Interviewer: The target is DNA-directed RNA polymerase subunit beta from Nocardia, possibly a single domain of it: MSALDPSSYTATQEALARCRRYRKEHGLYGVVDSALGRIMLEIGAVGAVTMPADLGKKVCDRLKSGQRCGPVIAHPRSGRWTFLTGPTDDSYLDMSLFSDLFSECAAVALPGSHIVLPSPTDEHNGYRAWICPPIGDFRPDLGEVVSATRECRVH

The starting minibinder is: MTEEEFEEAADEFLKRILKALENYEDGGDDEDELKKIEKEFKKMVKKMNKEEKLRVMQALFEILFLTDDIKINDLLFAMLAILVKQQ

This is the structural model for those sequences.
Amino acid sequence: MSALDPSSYTATQEALARCRRYRKEHGLYGVVDSALGRIMLEIGAVGAVTMPADLGKKVCDRLKSGQRCGPVIAHPRSGRWTFLTGPTDDSYLDMSLFSDLFSECAAVALPGSHIVLPSPTDEHNGYRAWICPPIGDFRPDLGEVVSATRECRVH
Amino acid sequence: MTEEEFEEAADEFLKRILKALENYEDGGDDEDELKKIEKEFKKMVKKMNKEEKLRVMQALFEILFLTDDIKINDLLFAMLAILVKQQ
């Protein structure tokens, strides 16, 4: 039994502990996907907007100037940032909104879909990192992030 | 198109995407494969009604937030743009 992978056990326990802290401290109810070792969050009570990192930097700076920047995740391998927001629902199934955001490679996560939160393994291996870590349970409204995104793509 | 016909078409399309992604990972000419997928998707979208396009968009969004590969991400956005443009 000592030949069983203790680093795999430790990595799993670290992911579960991180997932528990996200739930307890930030209201982020993730689930560990043991097959991939990732922390998965179902979109619904928490919304998300993805965009290229360059645009994300502008949006993040704009939201920070109003003290309205919530949690932001970088995904360095795809060059994208994900902004966590307040609740979303089917009212964001708007083809005009989709077309407008897609021109900048931005998108709103749909209810019932999943995103990936940083696990300790993800952080160590460079898959995900917090640009803006969560503070308490604060998240800007989805509409605030969408509006900031639309405004920042216009120069 | 009937619900059953749409589900069969969506399943067939998903199988073609997965096979093309498999070929890409096996060292195939990834740019030619991605262009082929995009062209074939455009043809399929011409057969879709509005509701079918929304269902496909839902599936593509689910993949979009889970991928860590920039080329796959670029393909997904190209496919999403086709869905929105060809209404």

Designer: All structures and outcomes here are model predictions, not laboratory measurements.

Interviewer: What happens with arginine in place of the binder's Gln58 and alanine in place of Leu66?

Designer: The design ranks about level, so the start remains the working design. Arginine rests on target Leu110, as glutamine does. The short alanine gives up target Met40 and His114, but its backbone hydrogen-bonds to target Arg38, which may compensate.

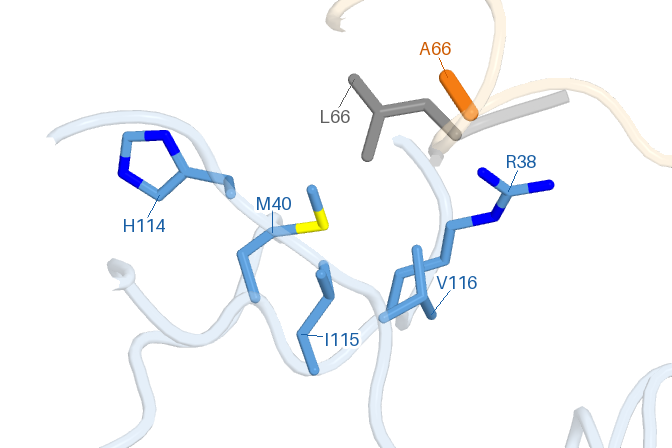
Alanine in place of Leu66 near target Arg38, Met40 and His114, with the old side chain gray, the new orange and target residues blue. In every panel, a dashed line is a polar contact in that particular model; some don't hold up in repeat predictions, and the text doesn't count them.

Interviewer: And glutamate in place of Asp68, with phenylalanine in place of Leu83?

Designer: That is a predicted loss. The loop aspartate forms salt bridges with target Arg38 and Arg128. The longer glutamate keeps Arg128 but trades Arg38 for a hydrogen bond to target His75. Phenylalanine only grazes target Met95. Either mutation could be responsible.

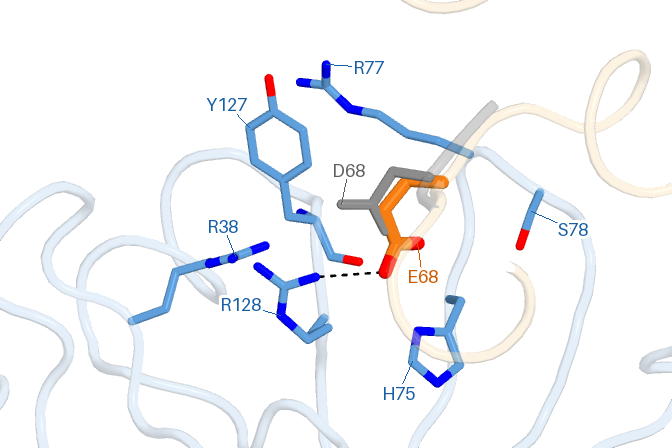
Glutamate in place of Asp68, with target Arg38, His75, Tyr127 and Arg128.

Interviewer: What about isoleucine in place of both Leu14 and Met57?

Designer: It ranks higher and becomes the working design. Position 14, in the first helix, makes no lasting target contact. In the third helix, Ile57 keeps target Met95 and Phe98 but loses Phe102. The contacts don't explain the gain.

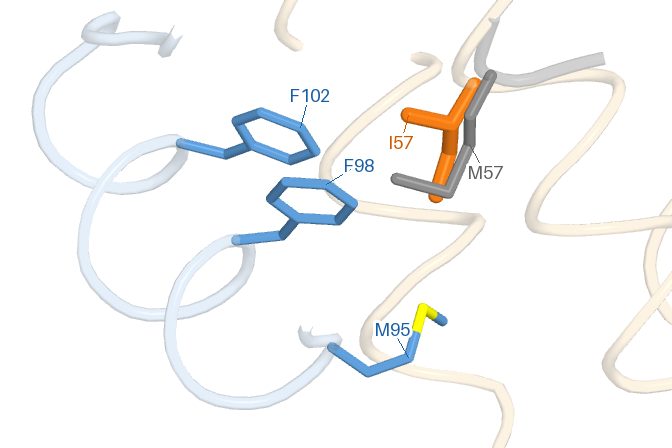
Isoleucine in place of Met57, with target Met95, Phe98 and Phe102.

Interviewer: Threonine in place of Leu64 and glutamine in place of Leu83?

Designer: The predicted loss is large. Light contacts disappear, Leu64's with target Thr50 and Ala107 and Leu83's with Met95. Binder Phe61 also shifts off target Phe102 and Leu110. These greasy leucines may support the binding face in a way polar residues cannot.

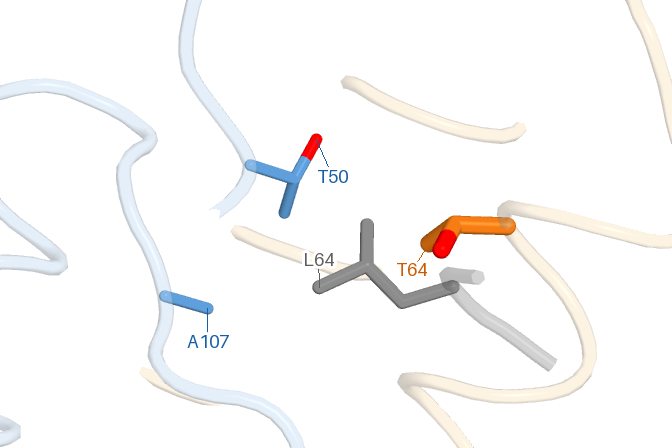
Threonine in place of Leu64, with target Thr50 and Ala107.

Interviewer: Serine in place of Thr67, with phenylalanine in place of Leu83?

Designer: This scores far below the working design. Loop position 67 brushes target Ser78 either way, while Phe83 and binder Leu54 end up off target Met95. Such small contact changes hardly explain the size of the drop.

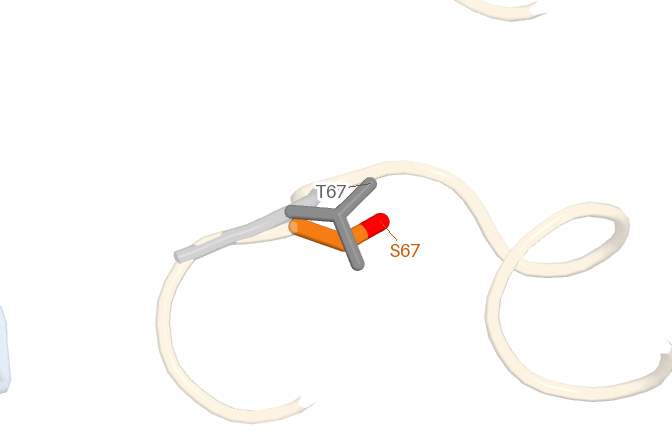
Serine in place of Thr67, with no target residue close enough to draw.

Interviewer: Glycine in place of Phe77 and phenylalanine in place of Leu80?

Designer: It is a much poorer predicted binder, and the model cannot place it reliably. In the working design, Phe77 of the fourth helix lies against target Arg80, Phe102 and Cys105 through Ala107, while Leu80 meets Phe102. Glycine removes that ring and tends to weaken helices, though the bulkier Phe80 could also interfere.

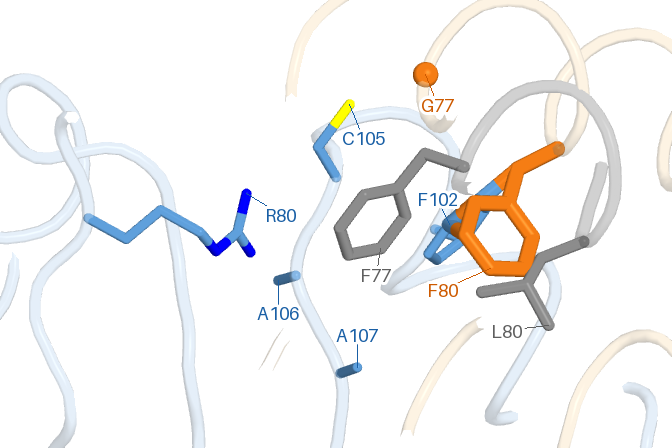
Glycine in place of Phe77 and phenylalanine in place of Leu80, with target Arg80, Phe102 and Ala107.

Interviewer: Tryptophan in place of Phe61 and methionine in place of Leu66?

Designer: The design ranks lower. Tryptophan keeps the hydrophobic contacts, adds target Phe98 and Ala109, and hydrogen-bonds to the backbone of Val108. Methionine exchanges target Ile115 for Val116 and gains a backbone bond to Arg38. The added contacts don't account for a loss.

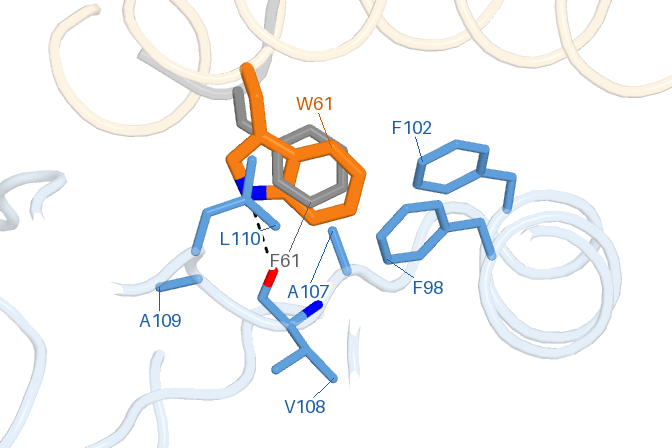
Tryptophan in place of Phe61, with target Phe98, Phe102, Val108 and Leu110.

Interviewer: Take arginine in place of Gln58, asparagine in place of Phe65, isoleucine in place of Leu80 and alanine in place of Val84.

Designer: They rank far worse together. Phe65 covers target Thr50, Val108, Ala109 and Ile115, a largely nonpolar strand and loop surface that polar asparagine only skims. Ala84 loses target Met95 and Ser99, while positions 58 and 80 keep their partners. Lost hydrophobic coverage is a plausible cause.

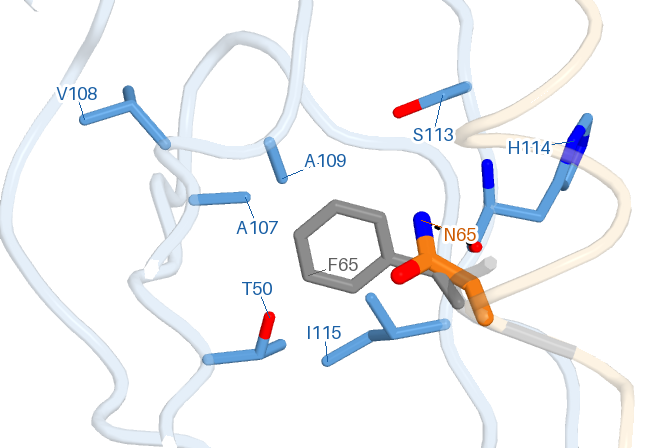
Asparagine in place of Phe65, with target Thr50, Val108, Ala109 and Ile115.

Interviewer: Phenylalanine in place of Leu64 and isoleucine in place of Leu80?

Designer: That brings a large predicted loss. Phe64 reaches target Arg80 and Ile80 keeps Phe102, but binder Phe61 and Phe65 lose target Val108, and Phe77 loses Ala107. The extra ring may crowd its neighbours, or the branched isoleucine may fit poorly.

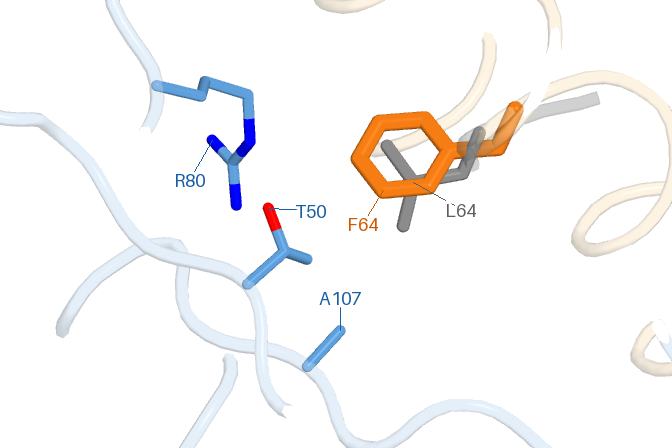
Phenylalanine in place of Leu64, with target Thr50, Arg80 and Ala107.

Interviewer: Phenylalanine in place of Tyr24 and serine in place of Asp69?

Designer: This is a better predicted binder, and both mutations carry forward. Position 24 has no stable target contact, loop position 69 still grazes target Ser78, and binder Phe61 loses target Val108. The contacts offer no clear reason.

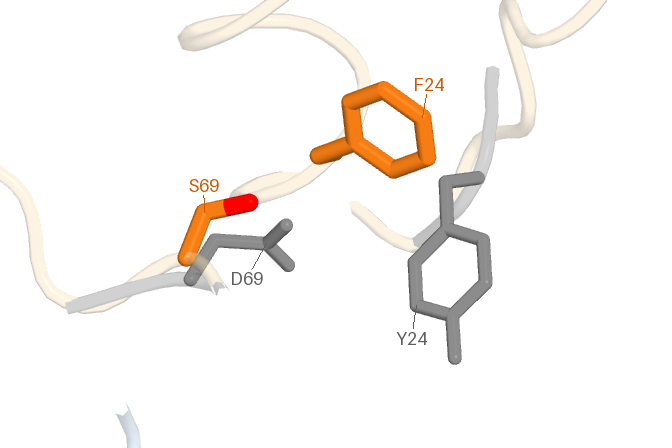
Serine in place of Asp69 and phenylalanine in place of Tyr24, with no target residue close enough to draw.

Interviewer: How about alanine in place of Leu21, arginine in place of Gln58, lysine in place of Glu62 and methionine in place of Leu80?

Designer: A predicted gain makes this the working design. Position 58 trades target Leu110 for a salt bridge with Asp90, Lys62 skims Gly112 and Ser113, and Met80 keeps Phe102. Ala21 stays off the interface, while binder Leu54 gains target Leu93. The charge pair may help, but earlier designs with Arg58 lack it and show no gain.

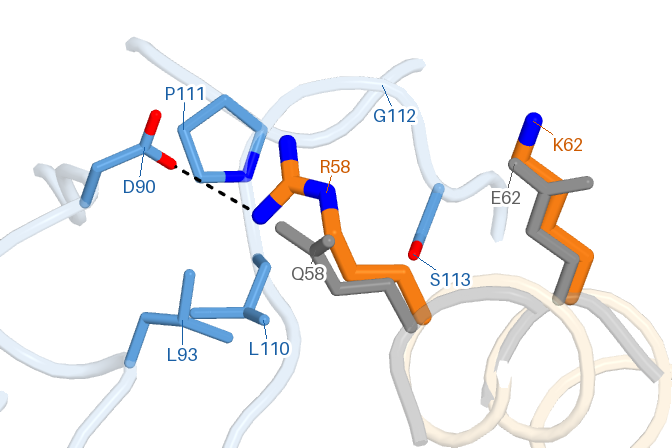
Arginine in place of Gln58 and lysine in place of Glu62, with target Asp90, Leu110 and Ser113.

Interviewer: Glutamate in place of Lys53 and asparagine in place of Asp68?

Designer: It ranks much lower. Neutral asparagine turns the salt bridge with target Arg128 into a hydrogen bond, and glutamate loosens position 53's contact with target Met95. Either the lost charge pair or the charge reversal could matter.

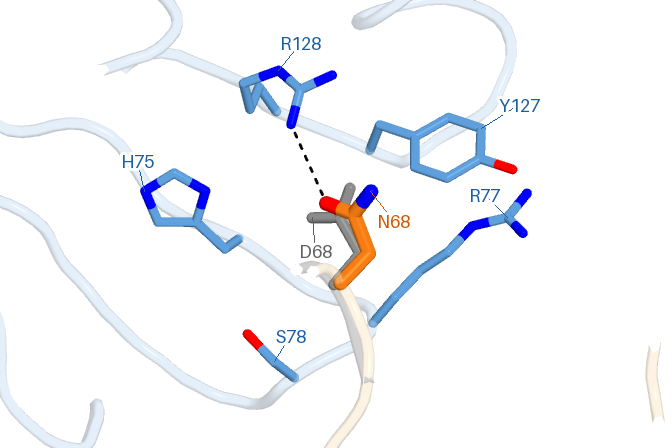
Asparagine in place of Asp68, with target Tyr127 and Arg128.

Interviewer: Serine in place of Phe61, glutamine in place of Phe77, leucine in place of Met80 and isoleucine in place of Gln87?

Designer: The result scores below the working design. Ser61 loses target Phe98 and Leu110 and only brushes Phe102 and Ala107, while Gln77 retains just Cys105. Leu80 keeps Phe102, and Ile87 drops a faint contact with Met95. Small or polar side chains probably cover this hydrophobic patch poorly.

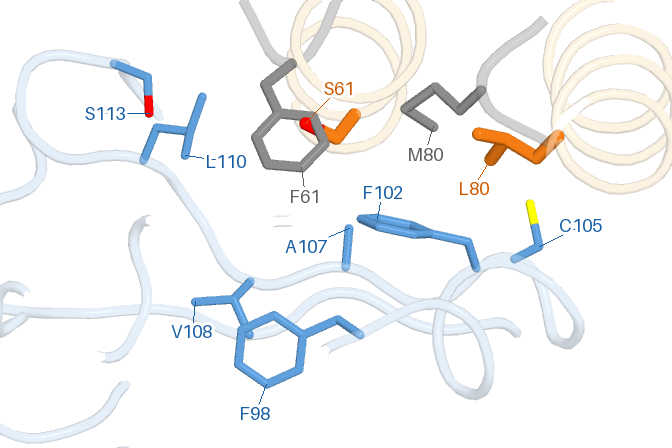
Serine in place of Phe61 and leucine in place of Met80, with target Phe98, Phe102 and Leu110.

Interviewer: Phenylalanine in place of Leu64 and tyrosine in place of Phe65?

Designer: The pair ranks far worse. Phe64 presses against target Thr50 and Arg80, but Tyr65 loses Ala107 and Val108, and binder Leu66 loses target His114 and Ile115. Added bulk or the hydroxyl may disturb a close fit.

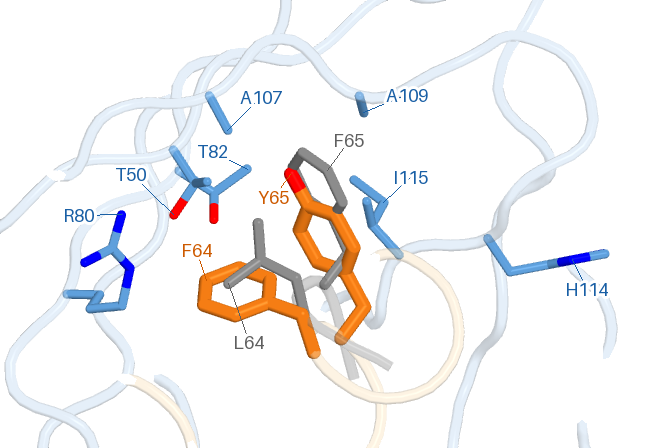
Tyrosine in place of Phe65 and phenylalanine in place of Leu64, with target Thr50, Arg80 and Ile115.

Interviewer: Methionine in place of Leu54 and serine in place of Gln87?

Designer: Here there is a predicted loss. Met54 keeps target Met95 and Phe98 but loses Leu93, and Ser87 falls out of reach of Met95. Binder Arg58 also loses its bridge to target Asp90, so leucine may help seat this part of the helix.

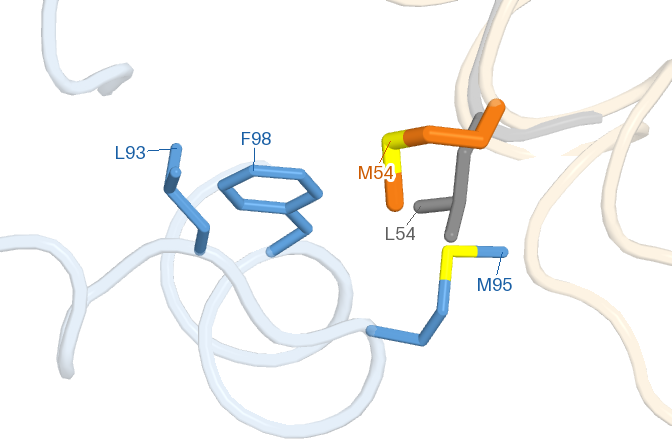
Methionine in place of Leu54, with target Leu93, Met95 and Phe98.

Interviewer: Threonine in place of Leu66, valine in place of Asn73 and lysine in place of Ala81?

Designer: This ranks better and is carried forward. Thr66 exchanges target Met40, His114 and Ile115 for Val116 and a backbone hydrogen bond to Arg38. Val73 sits more firmly against target Arg80, and Lys81 reaches Phe102, probably with its carbon chain. Those additions may explain more than the backbone bond, which Ala66 and Met66 also make in designs that don't improve.

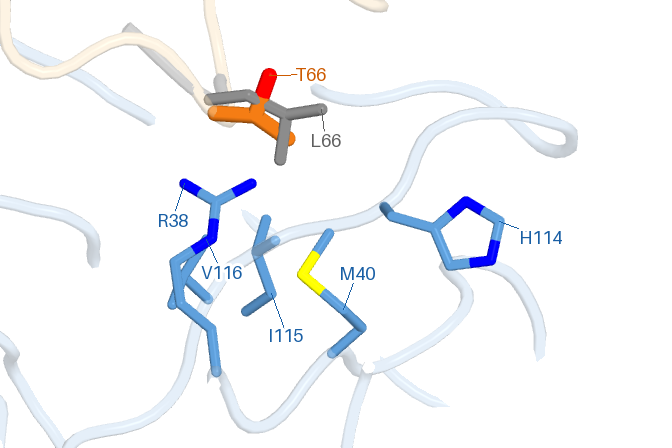
Threonine in place of Leu66, with target Arg38, Met40 and Val116.

Interviewer: Which design is best overall?

Designer: That last one, which ranks far above the start and has a confidently predicted interface: MTEEEFEEAADEFIKRILKAAENFEDGGDDEDELKKIEKEFKKMVKKMNKEEKLRVIRALFKILFTTDSIKIVDLLFAMMKILVKQQ

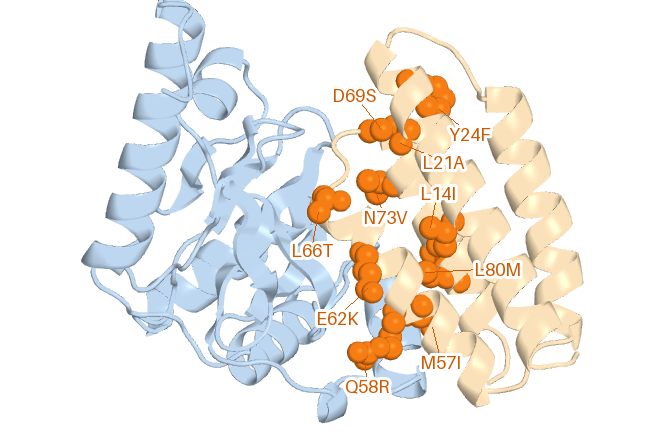
The final complex, with the target pale blue, the binder pale orange and side chains that differ from the start as orange spheres.

Interviewer: What does this target want from a binder?

Designer: The predictions favor a hydrophobic face on the third and fourth helices, though no mutation is tested alone. Binder Leu54, Ile57, Phe61, Phe77, Met80 and Val84 cover the patch around target Met95, Phe98 and Phe102, while Leu64 and Phe65 extend it to target Thr50 and Ile115. At the edges, they favor Arg58 facing target Asp90, Asp68 facing target Arg128, and side chains at 73 and 81 that offer nonpolar surface.

They disfavor designs with small or polar replacements for the phenylalanines at 61, 65 and 77, larger rings at 61 or 65, or the replacements tried for Leu64, Asp68 and Leu83. Matching each side chain's size and polarity to its site appears to matter more than adding contacts.